# Reading an antibody interface against a Massilia Orf3-like protein

The starting design is an antibody Fv that sits against its target mostly through VL, using both loops and framework, while VH meets a single target loop. The target is a plasmid pRiA4b Orf3-like domain-containing protein from Massilia. All structures and binding changes here are computed from modelled interfaces, not measured.

Target sequence: MSGIFTMVIECVGGRHFKEPYQFVLDVPVESTLGDLASYILGMLDFEDDDHLDEFYLANGTHGKKTWFTPDGEWDEDDAHVTDIRLSKIFPLPKHKKLYYFYDFGASWCFQITKQGRQTAALAANRYPCIVSETGAKPKEFGDNEDWD

Starting design: VH: DVQLQESGPSLVKPSQTLSLTCSVTGDSVTSGFWSWIRKFPGNRLEYMGYVVNKGIAGYNPSLKSRISITRDTSKNQYYLDLNSVTTEDTATYYCANENEFYWGQGTLVTVSA VL: DIVLTQSPATLSVTPGNSVSLSCRASQSKFYGYHWYQQKSHESPRLLIKYTSTRASGIPSRFRGRGRGTRFRLSINSVETEDFGMYFCQQQNPTISTFGGGTKLEIK

Predicted complex (target, then binder):
């Protein structure tokens, strides 16, 4: 039976970021950082997935960044950072939070935290799944109110 | 271990209702997503629909006017009914559980006069 | 409705070589993506669940990756037992869909 992490994703920055926005996902613990990026972008309905992005650790939104490096030994298949599984990342180092930065022009930034302990998958659910959503989804390219 | 077994007629006449049974052992149909999927000649798979907790069902829109998926928890079975079949409904029909990804062996149903 | 487009339709490969099979979704949505192998006269066999997690008993030469609307199944050093049909599936809260399949055949 697969384990589940509950991930809290909060928009904390962006050129077009205007209002608080947060959502909570339940995802399999074997998900990779790349999977998590896809879930975030899919949840936000962002249409362009060829932009540069990165994951990093920091003490806060504007804290000093620490990029992921192999823990001395990555798999010899030269796995990328996005291949690292959530089960190997959490718990995070003391005082660190996980950030996802997307689209260097628009500078979207999302803070990611794990809520609670790992849980068991529920039979009534298919995963990944939305637990909650708060606030208005940001528009990737800002408001285009000229057309409406 | 969990097993799913399809049963029902192998030949159905056009305009009739195709009725299939999935018998489940090793798990309970009272919870989880229990679905029907079919494979046409030419290896195209089509998701038909599901039944989930409390008997709530969901159907592929292309089939919505003709399909019913139900269950009987006392027999640990769930069912497919497909009305008004045509020769285009000829396929191998599978039952499946989507939570643990179990599949039945499949049953070929031919729709022919 | 989500459409999954698999390419190529047929892929011929000499055993020992590596291949990559593509699955493209018509929309970027928050759903699970799965990969199946199906050989003649058999039920679909789950290879990869949730984009990148190998199913129990699946060899490490099978690897899934994906992001947004683009998903791939890689098979490193193809073995003779790997020939057959490959399908991607998008598992959706209401209706799941399957791609049209890729036939992997010996060159």
């Amino acid at each position: 039976m697969s384990g589940i992490f509950t991930m809290v994703i909060e928009c904390v920055g962006g050129r077009h970021f205007k209002e608080p926005y947060q959502f909570v996902l339940d995802v399999p613990v074997e998900s990779t950082l790349g999977d998590l990026a896809s879930y975030i972008l899919g949840m936000l309905d962002f249409e362009d997935d060829d932009h540069l992005d990165e994951f990093y650790l920091a003490n806060g939104t504007h804290g000093k960044k620490t990029w992921f490096t192999p823990d001395g030994e990555w798999d010899e298949d030269d796995a990328h950072v996005t291949d690292i599984r959530l089960s190997k990342i959490f718990p995070l180092p003391k005082h660190k939070k996980l950030y996802y930065f997307y689209d260097f022009g628009a500078s979207w930034c999302f803070q990611i935290t794990k809520q609670g302990r790992q849980t068991a998958a529920l039979a009534a659910n298919r995963y990944p799944c939305i637990v909650s959503e708060t606030g208005a989804k940001p528009k990737e390219f800002g408001d285009n109110e000229d057309w409406d | 271990d969990v097993q799913l077994q399809e049963s029902g007629p192998s030949l159905v006449k056009p305009s009739q209702t195709l009725s299939l049974t999935c018998s489940v052992t090793g798990d309970s149909v009272t919870s989880g997503f229990w679905s029907w999927i079919r494979k046409f000649p030419g290896n195209r798979l089509e998701y038909m629909g599901y039944v989930v907790n409390k008997g709530i069902a969901g159907y592929n829109p292309s089939l919505k006017s003709r399909i019913s998926i139900t269950r009987d928890t006392s027999k640990n079975q769930y069912y497919l009914d497909l009305n008004s079949v045509t020769t285009e409904d000829t396929a191998t029909y599978y039952c499946a559980n989507e939570n643990e990804f179990y599949w039945g062996q499949g049953t070929l149903v031919t729709v022919s006069a | 409705d989500i459409v999954l487009t698999q390419s190529p339709a047929t892929l011929s490969v000499t055993p020992g070589n590596s291949v990559s099979l593509s699955c493209r979704a018509s929309q970027s949505k928050f759903y699970g993506y799965h990969w199946y192998q199906q050989k003649s006269h058999e039920s679909p066999r789950l290879l990869i669940k949730y984009t990148s997690t190998r199913a129990s008993g699946i060899p490490s030469r099978f690897r899934g990756r994906g992001r947004g609307t683009r998903f791939r199944l890689s098979i490193n050093s193809v073995e003779t037992e790997d020939f057959g049909m490959y399908f991607c599936q998008q598992q959706n809260p209401t209706i799941s869909t399957f791609g049209g399949g890729t036939k992997l055949e010996i060159k």

Numbering runs sequentially along each chain. Binder residues carry the label VH or VL; all others belong to the target.

VL Phe30 rests on a largely hydrophobic patch of Leu25, Tyr39, Pro128, Cys129 and Ile130. VH Phe33, VH Glu98 and VL CDR-L3 gather around Arg126, and VL framework arginines pair with Asp49, Asp53 and Asp83.

## Design 1

Q: VL Tyr31, in CDR-L1, grazes Tyr39 and Pro128. What is the predicted binding consequence of VL Tyr31→Ile?

A: Decline. No reliable pose emerges. Such faint contacts explain little, though the β-branched isoleucine may disturb the loop's shape.

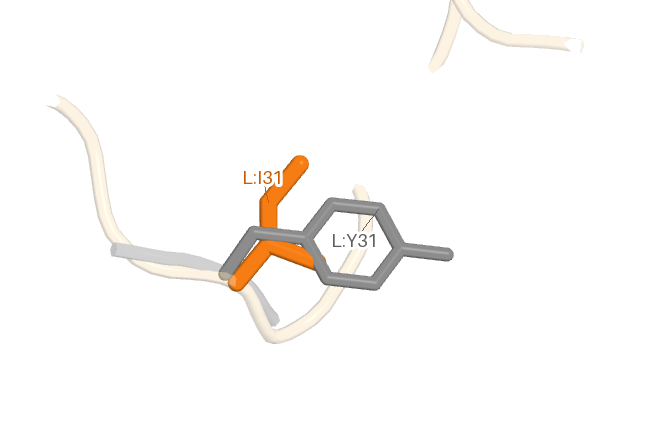
VL Tyr31→Ile, with the old side chain gray and the new one orange; target residues, blue in these close-ups, are too distant to appear. Dashes in these pictures mark polar contacts in a single prediction; only those that persist from model to model count as bonds in the text.

## Design 2

Q: VL Phe30, in CDR-L1, lies against Leu25, Tyr39 and Pro128 through Ile130. Is VL Phe30→Leu a predicted improvement over the running best?

A: Yes, and it becomes the running best. Leucine covers the same patch, as suits a hydrophobic side chain. VH Val52 gains contact with Ala124, while VH Glu98 stops packing against Arg126 and VH Asn99 loses its hydrogen bond to Asn125. These shifts do not clearly explain the gain.

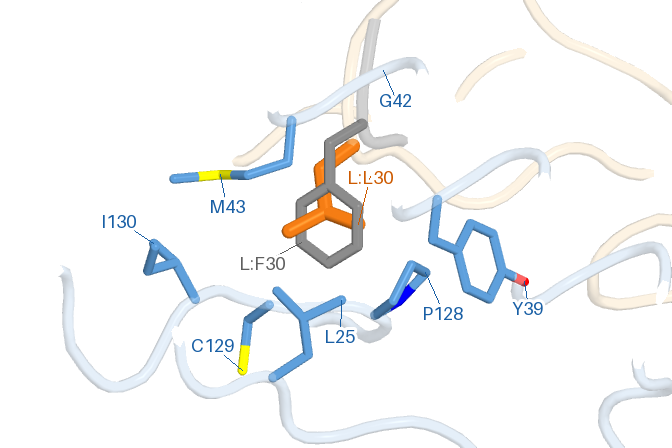
VL Phe30→Leu among Leu25, Tyr39, Met43, Pro128, Cys129 and Ile130.

## Design 3

Q: VH Tyr50, in CDR-H2, only brushes Arg126. If the binder carried VH Tyr50→Gly, would predicted binding get stronger?

A: No, it is expected to weaken. Glycine makes no lasting target contact. VL Ile95 gains a backbone hydrogen bond to Arg126, but VH Phe33 lets go of Ala124 and Asn125, and VH Asn53 of Ala124. The tyrosine ring probably props up these neighbors.

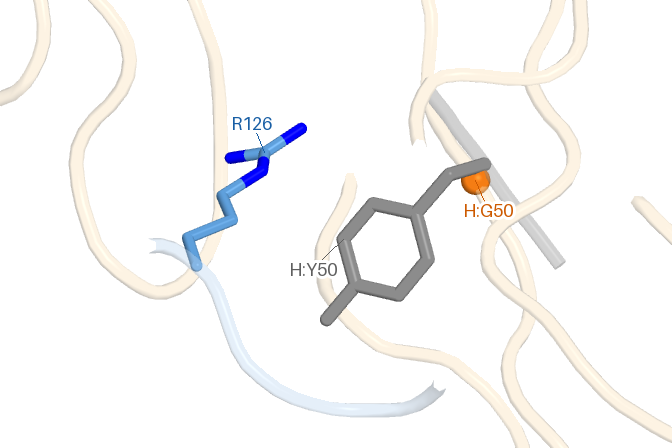
VH Tyr50→Gly beside Arg126.

## Design 4

Q: VH Gly32, in CDR-H1, lightly touches Ala123. Does VH Gly32→Asp weaken predicted binding?

A: Yes, greatly, and the model cannot settle on a pose. A charged side chain may not fit here, or the loop may need glycine's backbone freedom.

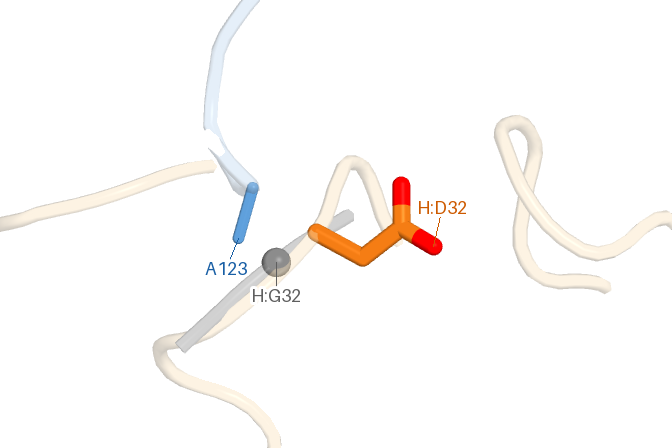
VH Gly32→Asp beside Ala123.

## Design 5

Q: VL Ser52, in CDR-L2, hydrogen-bonds to Asp35 and Arg85, engaging the latter through its backbone too. Is VL Ser52→Pro predicted to be a help, a hindrance or neither?

A: A major hindrance, leaving no dependable pose. Proline lacks both the hydroxyl and the backbone NH, and it restricts the chain, so it probably disrupts the polar contacts and the turn together.

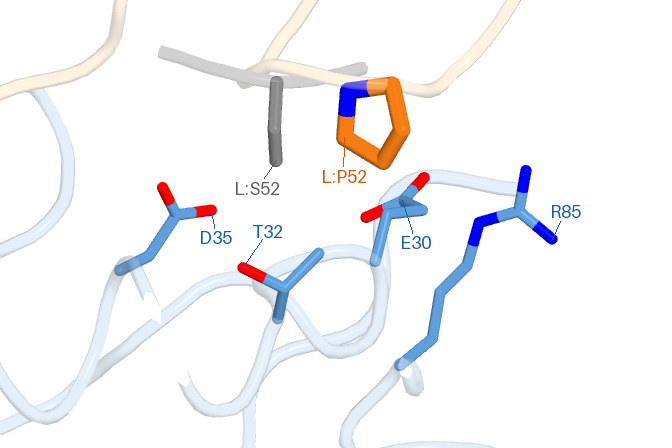
VL Ser52→Pro near Glu30, Thr32, Asp35 and Arg85.

## Design 6

Q: VL Gly32, in CDR-L1, skims Tyr127 and Pro128. What verdict describes the predicted effect of VL Gly32→His on binding?

A: Decline. Histidine hydrogen-bonds to the Tyr127 backbone and presses against Pro128, but VL Leu30 loses Cys129 and VL Tyr50 loses Tyr127. VL Thr51 trades packing against Asp35 for a hydrogen bond. The added ring seems to crowd its neighbors, costing more than it brings.

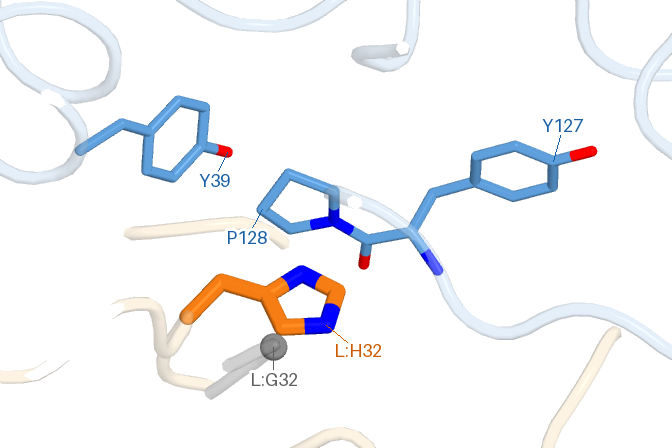
VL Gly32→His near Tyr39, Tyr127 and Pro128.

## Design 7

Q: VL Gln91, in CDR-L3, leans against Arg126. Does VL Gln91→Thr improve on the running best in the model?

A: Yes, predicted binding improves, and the replacement is kept. Threonine hardly reaches Arg126, so added contact is not the explanation. A shorter side chain may leave the arginine more room.

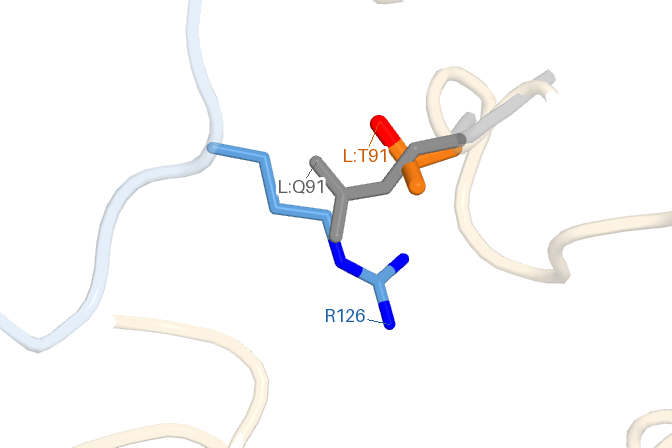
VL Gln91→Thr beside Arg126.

## Design 8

Q: VL Pro93, in CDR-L3, makes a backbone hydrogen bond to Arg126. Would VL Pro93→Ser be expected to strengthen binding?

A: No, predicted binding stays about the same, and proline remains. Serine keeps only a faint contact with Arg126. The lost bond appears dispensable, perhaps because the arginine has other partners.

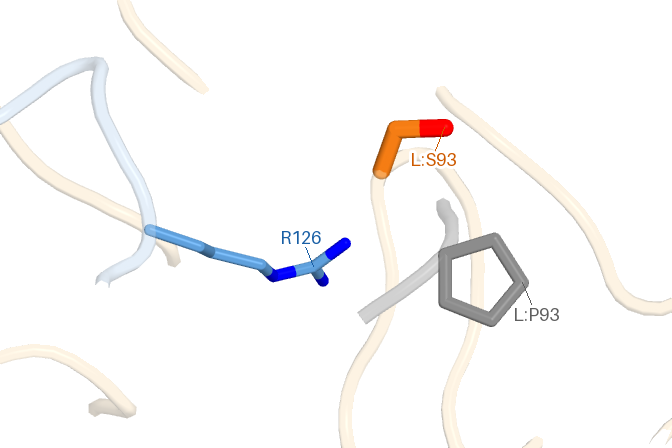
VL Pro93→Ser beside Arg126.

## Design 9

Q: VL Leu30 covers Leu25, Tyr39 and Pro128 through Ile130. Does VL Leu30→Tyr weaken predicted binding?

A: No, it looks unaffected in the model, and leucine stays. Tyrosine holds the same patch and reaches Met43 too, while VL Arg67 loses its hydrogen bond to Tyr100. The patch evidently has room for a ring, so small size alone is unlikely to explain leucine's edge over phenylalanine.

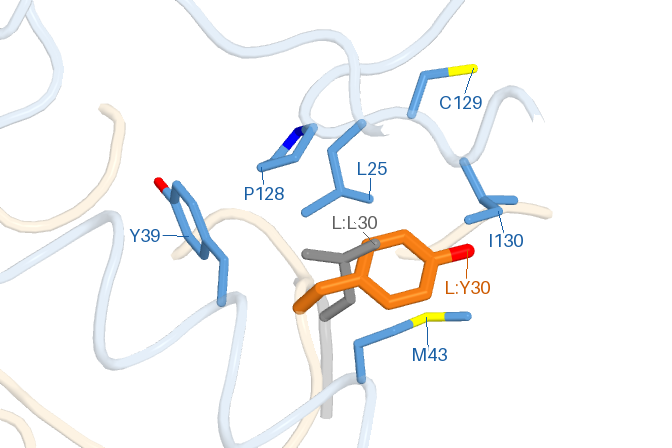
VL Leu30→Tyr among Leu25, Tyr39, Met43, Pro128, Cys129 and Ile130.

## Design 10

Q: VL Lys29, in CDR-L1, just reaches Gly42 and Asp45. What is the predicted verdict on VL Lys29→Ser: help, hindrance or neither?

A: A hindrance. Serine only grazes Gly42. VL Thr53 gains a hydrogen bond to Arg85 and VL Arg67 meets Ser38, but these apparently cannot offset losing a positive charge near the acidic Asp45.

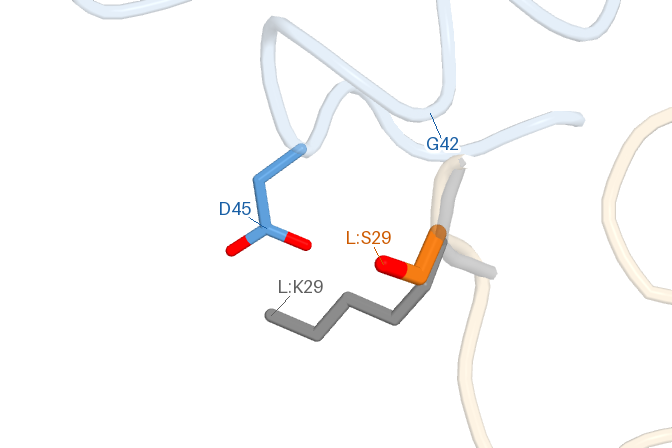
VL Lys29→Ser near Gly42 and Asp45.

## Design 11

Q: VL Tyr50, in CDR-L2, sits against Met1, Pro28 and Tyr127. What binding change is predicted for VL Tyr50→Phe?

A: None. Tyrosine is retained. Phenylalanine loses Met1 but keeps Pro28 and Tyr127, suggesting that the ring matters more than the hydroxyl.

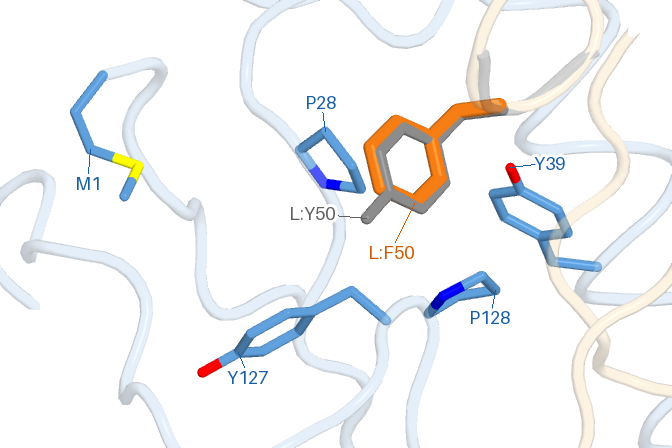
VL Tyr50→Phe near Met1, Pro28, Tyr39, Tyr127 and Pro128.

## Design 12

Q: VL Thr53, in CDR-L2, makes slight contact with Glu30 and Arg85. Is VL Thr53→Tyr a predicted improvement over the running best?

A: No, it is a large step backward. Tyrosine packs against both residues, but VL Thr51 stops packing against Asp35, VL Arg65 loses its salt bridge to Asp83, and VL Arg67 its hydrogen bond to Tyr100. The bulky ring may lever this side of VL out of position.

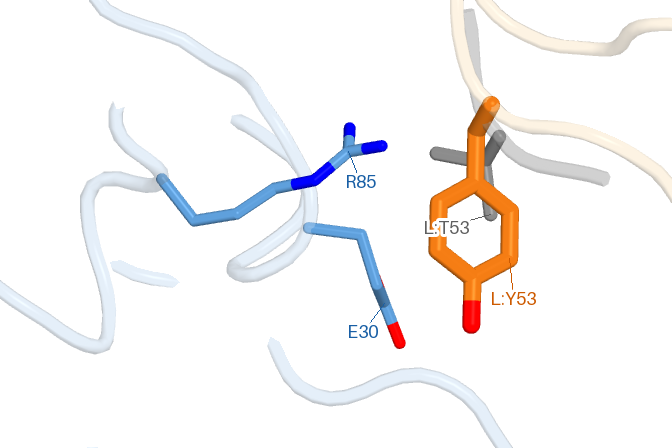
VL Thr53→Tyr near Glu30 and Arg85.

## Design 13

Q: VL Leu30 still covers Leu25, Tyr39 and Pro128 through Ile130. If the binder carried VL Leu30→Arg, would modelled binding get stronger?

A: No, it is predicted to be far weaker, with no trustworthy pose. A patch that accommodates phenylalanine, leucine and tyrosine probably offers little to compensate for burying a charge.

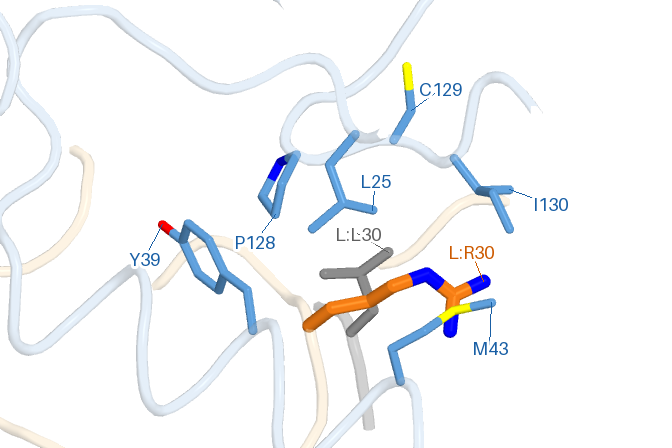
VL Leu30→Arg with Leu25, Tyr39, Met43, Pro128, Cys129 and Ile130.

## Design 14

Q: VL Thr51, in CDR-L2, rests against Asp35. Does VL Thr51→Ile weaken predicted binding?

A: No, it strengthens it in the model and is carried forward. Isoleucine keeps Asp35 and adds Tyr39, while VL Arg67 settles against Ala37, Ser38 and Leu41. Closer packing along this target helix likely outweighs the hydrogen bonds lost between VL Ser52 and Arg85 and between VL Arg67 and Tyr100.

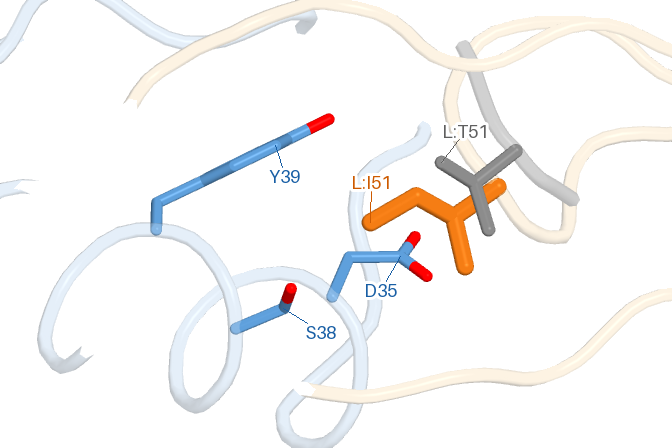
VL Thr51→Ile near Asp35, Ser38 and Tyr39.

## Design 15

Q: VL Ile95, in CDR-L3, brushes Arg126. Is VL Ile95→Ser expected to help binding, hinder it or neither?

A: Neither, really, so isoleucine stays. Serine gains a backbone hydrogen bond to Arg126 as VL Thr94 loses one, which looks like an even exchange.

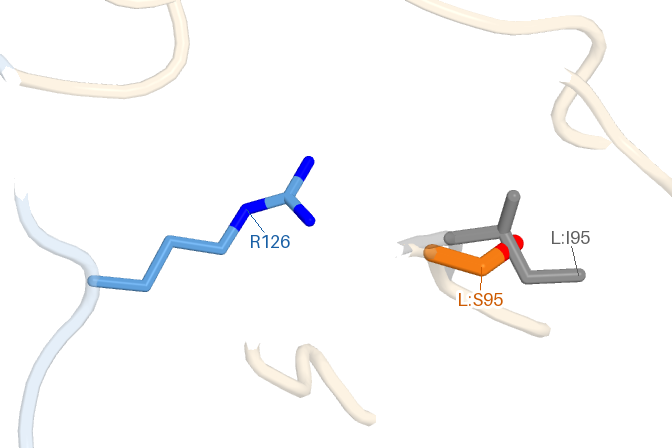
VL Ile95→Ser beside Arg126.

## What this target wants

The best design overall is design 14, combining VL Phe30→Leu, VL Gln91→Thr and VL Thr51→Ile. It is predicted to bind far better than the start, with a confidently modelled interface.

Final design: VH: DVQLQESGPSLVKPSQTLSLTCSVTGDSVTSGFWSWIRKFPGNRLEYMGYVVNKGIAGYNPSLKSRISITRDTSKNQYYLDLNSVTTEDTATYYCANENEFYWGQGTLVTVSA VL: DIVLTQSPATLSVTPGNSVSLSCRASQSKLYGYHWYQQKSHESPRLLIKYISTRASGIPSRFRGRGRGTRFRLSINSVETEDFGMYFCQQTNPTISTFGGGTKLEIK

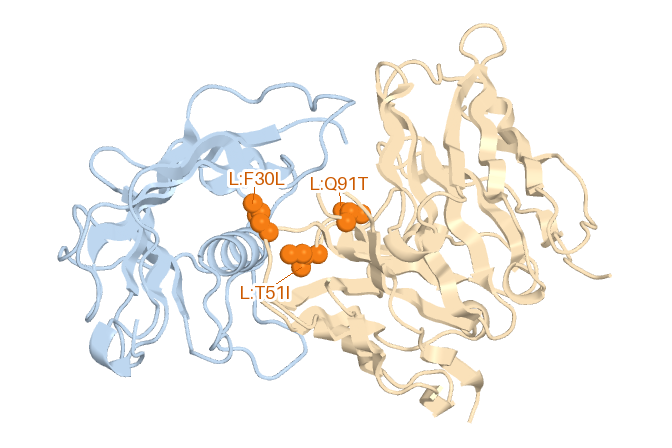
The final complex, with the target pale blue, the binder pale orange and side chains that differ from the start as orange spheres.

The predictions favor uncharged, hydrophobic packing around Tyr39: leucine or tyrosine at VL 30 and isoleucine at VL 51. Either tyrosine or phenylalanine serves at VL 50, against Pro28 and Tyr127.

At Arg126, they favor threonine over glutamine at VL 91 and keeping VH Tyr50, while VL 93 and VL 95 each tolerate serine. The final model holds this arginine with VH Phe33, VH Tyr47, VH Glu98 and the CDR-L3 backbone.

They also favor positive charge facing the target's aspartates. VL Lys29 pairs with Asp45 in the final model, and VL Arg63, VL Arg67 and VL Arg70 pair with Asp83, Asp53 and Asp50, although these arginines are never replaced to test them.

The predictions argue against charge at VL 30, isoleucine in place of VL Tyr31, and proline in place of VL Ser52, which bonds to Asp35. They favor keeping VH Gly32, VL Gly32 and VL Thr53 small, since the larger replacements tried there all fare worse, even when they make new contacts.